Shaping a minibinder for the NfuA 4Fe-4S-binding domain

The binder covers a largely helical surface, where nonpolar patches lie among charged side chains and nearby loops. The target is the 4Fe-4S-binding domain of the Streptomyces Fe-S cluster biogenesis protein NfuA, and the binder has 63 residues in three helices. All structures and binding effects here are predicted by computation, not measured.

Target: MPWDDEYARGQAARAEELLSALESLPDSAAAARAADTVQTLVGLYGDCLARIVDRLGREEGGADAVRRLAGDELVGHLLLVHGLHPDPVETRVRRALAGLRSQRRLGEDAVELTGISQETARIRLGGTGHGCSSAPRSLEQAVREAVAAAAPEIERVEVEAGTAPNRPPAPLIPVGDLFRRPALTAEQGG

Starting binder: MSRREFFRRLREEFGPDFFRSRNPAARLFILLYLLGVYSGDPALEELAERLFDRYVRERRRRR

The two are predicted to dock like this:
């Protein structure tokens, strides 16, 4: 496919090269005018995208189509950049974590959003290890990257690494998860 | 700089709703940063940071 991820990454790398070269120009007025040109074009095409999304949303099933388009990582980023992403922040974070779990073939309890408050996302890593293991650090970094890409509103990601099985769950019960059998132990707060 | 610090500075410069800003510079910095995340290419994230830093310096110099 001429529009696949490999091609897009090549174009992103090319854009980086060109903008870095532009940054190095000795003529600051010429560099500034070129930067203005790039910024204007980005904004103009963002406005074009806004018209597309608006017109599609007026059609029967259009809102659902926009949500499906937002499932593509590159398209979702584009929508987000221009303030056009259809999903609220909590939904975007949950979907990003679900995608990460799928990508890494992890169970539902391996990575869980426990809450969002004041631009902070609280995320619990299930008992996949503790801070001494390189695998949990790799997962923690992947979680931070996934949240950053999905939710620029989130200023801080607080990650709680799972502890050894000899520590019982906290006694708090999460509001939306009454189907679990807590065995008289509270769920972790979130 | 860290991602948290970068987004904090964007928020400080463009307001709490910076990701919905119609300012073309804000859109460009966020676009380049997210392309870096998508690509797994730290050079793009670093470029976004350098261009943002330059923007802030140029704006302050005009004051």
């Amino acid at each position: 496919m001429p529009w696949d991820d490999e091609y897009a990454r090549g174009q992103a790398a090319r854009a980086e090269e060109l903008l870095s070269a532009l940054e190095s120009l000795p003529d600051s007025a010429a560099a500034a005018r070129a930067a203005d040109t790039v910024q204007t074009l980005v904004g103009l095409y963002g406005d074009c995208l806004a018209r597309i999304v608006d017109r599609l949303g007026r059609e029967e099933g259009g809102a659902d189509a926009v949500r499906r388009l937002a499932g593509d990582e590159l398209v979702g980023h584009l929508l987000l950049v221009h303030g056009l992403h259809p999903d609220p922040v909590e939904t975007r974070v949950r979907r990003a974590l679900a995608g990460l779990r799928s990508q890494r073939r992890l169970g539902e309890d391996a990575v869980e959003l426990t809450g969002i408050s004041q631009e902070t996302a609280r995320i619990r890593l299930g008992g996949t290890g503790h801070g001494c293991s390189s695998a949990p650090r790799s997962l923690e970094q992947a979680v931070r990257e996934a949240v950053a890409a999905a939710a620029p509103e989130i200023e801080r990601v607080e990650v709680e690494a799972g502890t050894a099985p000899n520590r019982p769950p906290a006694p708090l019960i999460p509001v939306g998860d009454l189907f679990r059998r807590p065995a008289l132990t509270a769920e972790q707060g979130g | 700089m860290s991602r948290r610090e970068f987004f904090r500075r964007l928020r400080e410069e463009f307001g709490p709703d910076f990701f919905r800003s119609r300012n073309p510079a804000a859109r460009l910095f966020i676009l380049l940063y997210l392309l870096g995340v998508y690509s797994g290419d730290p050079a793009l994230e670093e470029l976004a940071e350098r261009l943002f830093d330059r923007y802030v310096r140029e704006r302050r110099r005009r004051r």

Each step mutates the binder and compares it with the parent sequence, the best design so far.

Step 1. Loop residue F19 rests against target P152 and E153. What does F19V do?

Result: Computed binding is about the same, and the parent stays. Valine keeps both contacts and adds a backbone hydrogen bond to target G83, so a smaller nonpolar residue seems sufficient.

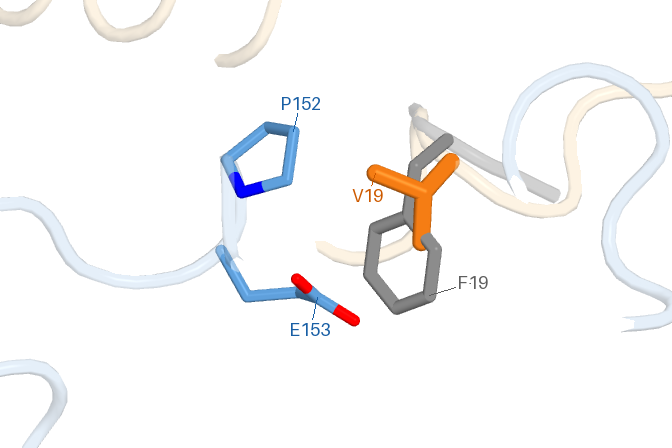
F19V beside target P152 and E153, with the old side chain gray, the new one orange and target residues blue. Here and below, any dashes link polar atoms that lie close in one sampled model; only those that persist from model to model count as bonds in the text.

Step 2. I30, in helix 2, packs against target V81. How does I30M fare?

Result: Computed binding goes up, and M30 is kept. Its partner is still V81; the flexible, unbranched methionine may fit that nonpolar surface more comfortably.

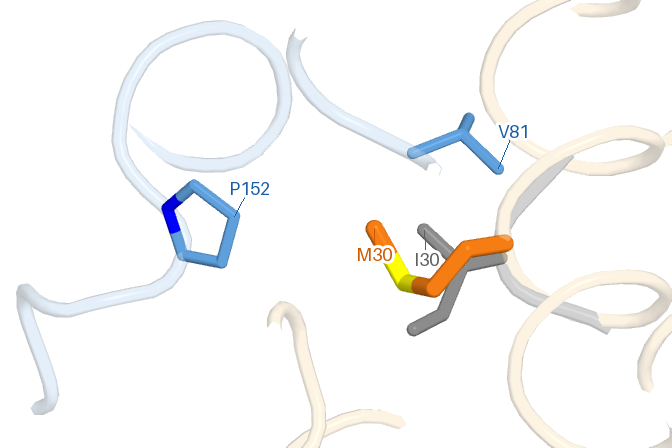
I30M with target V81 and P152.

Step 3. R50, in helix 3, lies against target E23 and forms a salt bridge with it. What follows from R50Y?

Result: The mutation is predicted to destabilize the complex greatly and is discarded. No reliable binding arrangement emerges, probably because tyrosine cannot replace the charge pairing.

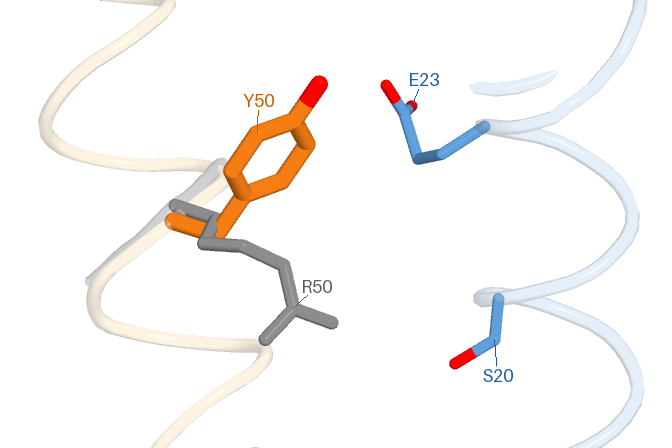
R50Y with target S20 and E23.

Step 4. L44, also in helix 3, contacts target A12 and E16. What is the effect of L44F?

Result: This is a poorer predicted binder, with an uncertain placement, and the parent stays. A rigid ring may fit badly against the target helix.

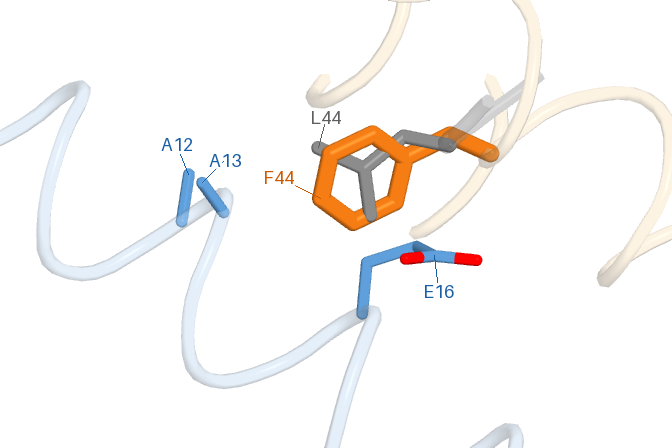
L44F with target A12, A13 and E16.

Step 5. Y38, in helix 2, touches target D5, A8, R9, E73 and L74, hydrogen-bonding to D5 and, through backbone, to R9. How does Y38N compare?

Result: Computed binding falls sharply, so Y38 stays. The variant cannot be placed reliably, and asparagine is probably too small and polar to cover this broad patch.

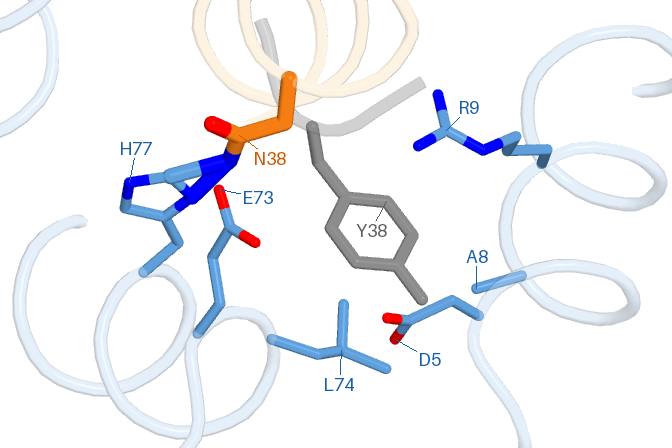
Y38N with target D5, A8, R9, E73, L74 and H77.

Step 6. Loop residue F18 leans on target P152. What happens with F18P?

Result: The variant is a better predicted binder and becomes the parent. P18 has no lasting target contact, but binder F7 now meets target P152 and binder F19 meets target L80, while some contacts near the binder's N-terminus disappear. Proline may help by stiffening the loop.

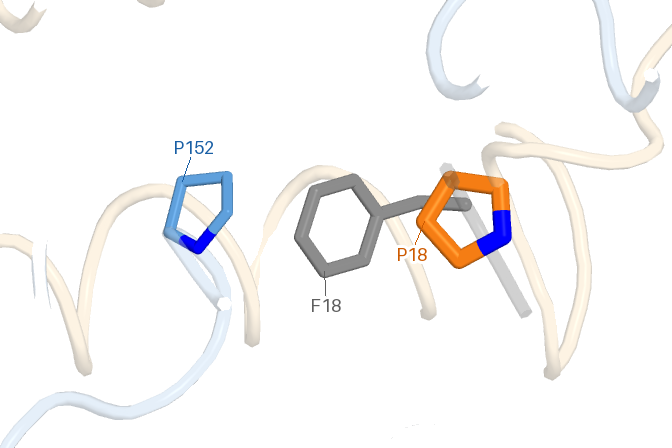
F18P with target P152.

Step 7. R27, in helix 2, forms a salt bridge with target D47, packs against V81 and H82, and hydrogen-bonds to H82. What does R27M do?

Result: Computed binding drops steeply, and the mutation is rejected. The binder's placement becomes uncertain. Methionine keeps a long chain, so the missing charged, polar tip is a likely cause.

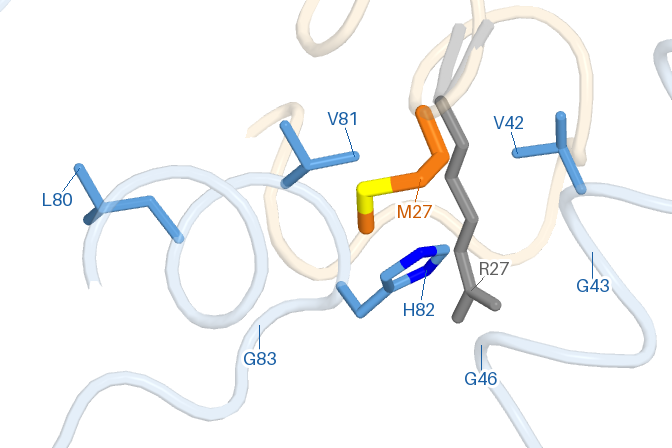
R27M laid onto the earlier design's pose, near target V42, V81 and H82.

Step 8. V37, in helix 2, only grazes target E73 and H77. How does V37R fare?

Result: It is predicted to stabilize the complex and is carried forward. Arginine merely brushes target A148 and P152, so the contacts do not explain the gain.

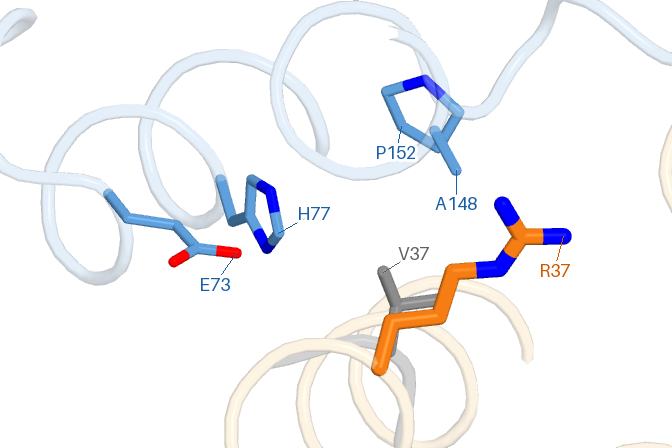
V37R with target E73, H77, A148 and P152.

Step 9. R3, in the N-terminal loop, now has no consistent target partner. What comes of R3A?

Result: Computed binding hardly moves, and R3 stays. Alanine only skims target P152, and binder R20 gains a hydrogen bond to the backbone of target G83. Position 3 seems to contribute little.

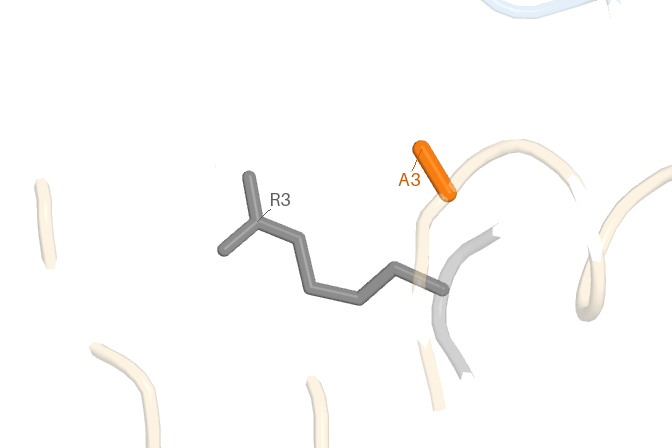
R3A, with no target residue near enough to draw.

Step 10. In helix 2, L31 lightly touches target V42, L78 and V81, and L32 packs against target L19; in helix 3, L51 contacts target E23. What do L31A, L32K and L51V do together?

Result: The variant is a much poorer predicted binder, with no dependable placement, and is set aside. Shrinking two leucines and putting a charge beside target L19 may weaken nonpolar packing, but no single mutation can be blamed.

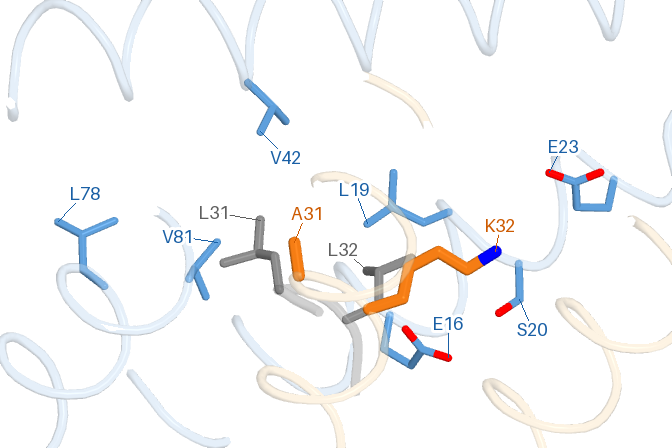
L32K and L31A with target residues including L19, V42, L78 and V81.

Step 11. Along helix 2, A25 grazes target Q39, L32 meets target L19, and L34 lies against target H77 and P152. What about A25H, L32F and L34H combined?

Result: Computed binding goes far down, and the parent stays. No convincing complex is modelled. The three rings may crowd the interface, though their effects cannot be separated.

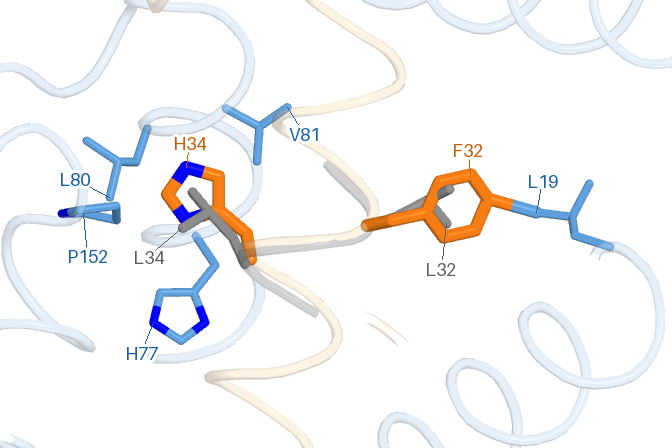
L34H and L32F with target L19, H77, L80, V81 and P152.

Step 12. Y38 hydrogen-bonds to target D5 and covers D5, A8, E73 and L74. How does Y38F compare?

Result: Computed binding is essentially unchanged, so the parent is retained. Phenylalanine loses the hydrogen bond but covers the same residues plus target R9. Together with Y38N, this suggests that the ring matters more than the hydroxyl.

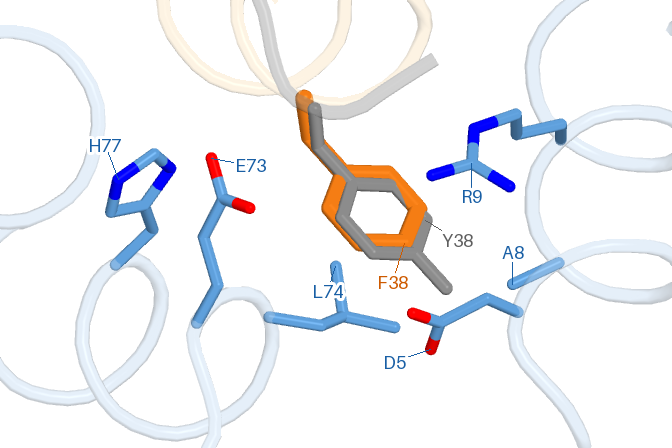
Y38F with target D5, A8, R9, E73, L74 and H77.

Step 13. L28, in helix 2, sits against target V38 and Q39. What does L28Y do?

Result: It is predicted to destabilize the complex and is dropped. Tyrosine keeps both partners, while binder D41 comes near the like-charged target E16. The larger ring may shift the binder unfavorably.

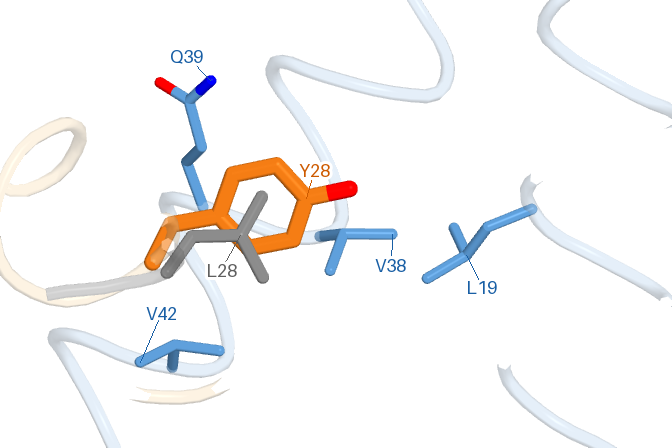
L28Y with target L19, V38, Q39 and V42.

Step 14. R27 pairs with target D47 and rests on V81 and H82. What follows from R27S?

Result: Computed binding plunges, and R27 stays. The placement is again unreliable; serine lacks both the reach and the charge that probably suit this site.

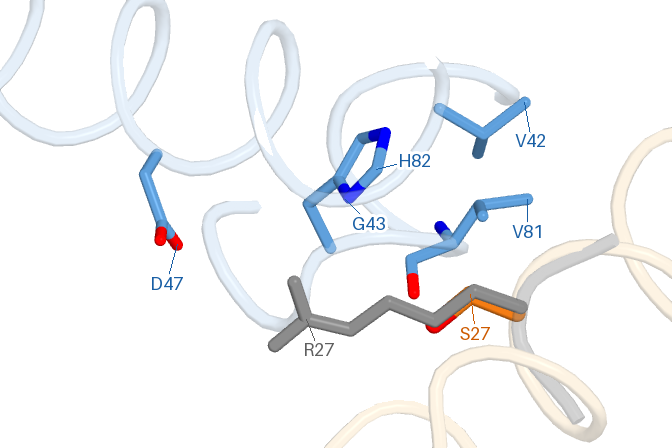
R27S laid onto the earlier design's pose, near target D47, V81 and H82.

Step 15. L34 packs against target H77 and P152. How does L34Y fare?

Result: The variant is a poorer predicted binder and is not kept. Tyrosine additionally reaches target L80 and V81, but binder F7 loses target E153, and binder R4 nears the like-charged target R156. Extra bulk may displace neighboring contacts.

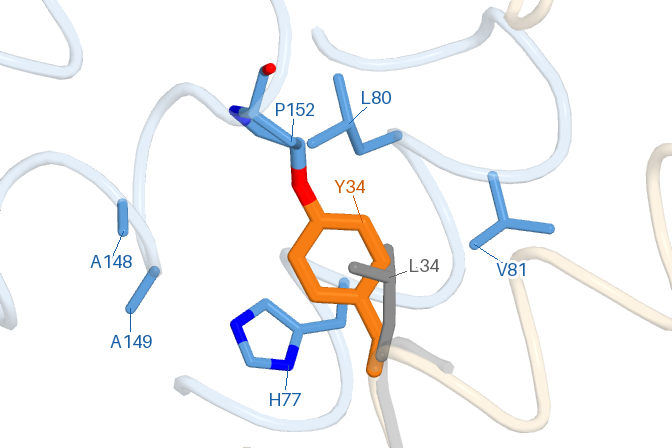
L34Y with target residues including H77, L80, V81 and P152.

Step 16. R27 engages target D47, V81 and H82; Y38 covers target D5, A8, E73 and L74; and L51 touches target E23. What do R27K, Y38F and L51Y do together?

Result: Computed binding rises, and all three enter the parent sequence. K27 keeps only V81, so the D47 salt bridge is dispensable in this combination, although the positive charge may still matter. F38 gives up the D5 hydrogen bond and adds target R9. Y51 packs against target L19 and E23 and hydrogen-bonds to the L19 backbone. Y38F alone made little difference, hinting at the other mutations, but neither is isolated.

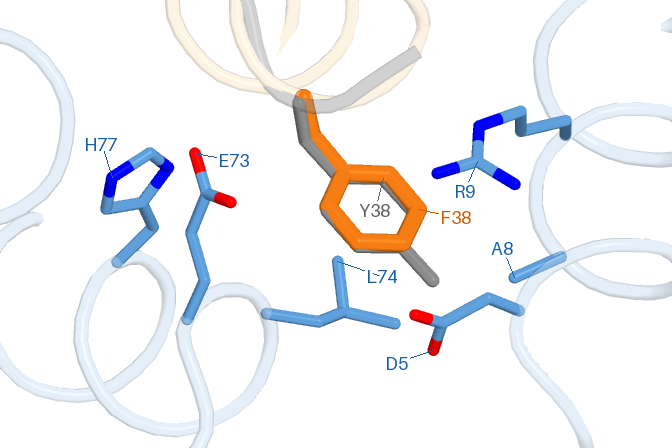
Y38F with target D5, A8, R9, E73, L74 and H77.

Step 17. F19 now contacts target L80 and E153 and shares a backbone hydrogen bond with G83. What is the effect of F19N?

Result: It is predicted to destabilize the complex strongly and is rejected. Asparagine keeps L80 and the backbone bond but loses E153. Since valine was tolerated earlier, polarity is a likelier problem than size.

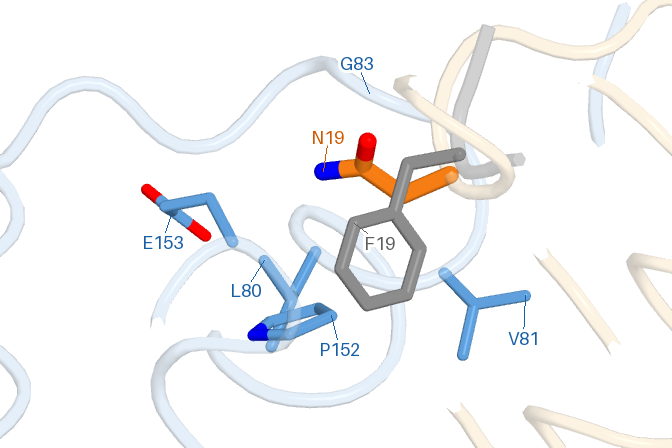
F19N with target L80, V81, G83, P152 and E153.

The best design comes from step 16 and carries F18P, R27K, I30M, V37R, Y38F and L51Y. It is a far better predicted binder than the start, with a confidently modelled interface.

Final binder: MSRREFFRRLREEFGPDPFRSRNPAAKLFMLLYLLGRFSGDPALEELAERYFDRYVRERRRRR

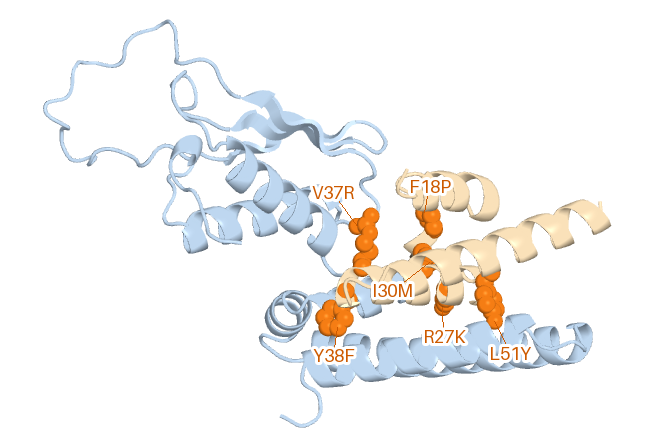
The final complex, with the target pale blue, the binder pale orange and side chains that differ from the start as orange spheres.

The predictions favor a nonpolar center. Binder leucines 28, 31, 32, 34 and 44 cover target A12, L19, V38, V42, H77, V81 and P152. An aromatic ring at binder position 38 spans target D5, A8, R9, E73 and L74, and a nonpolar residue at binder position 19 suits the area around target L80 and E153.

Long, positive side chains are favored at binder position 50, facing target E23, and at 27, beside target V81. Binder R11 also pairs with target E119 and E155, though it is untested. Binder P18, M30 and R37 each improve computed binding, while Y51 has support only in combination.

The predictions argue against aromatic replacements at binder positions 28, 34 and 44, asparagine at 19 or 38, and removing the positive charge at 27 or 50.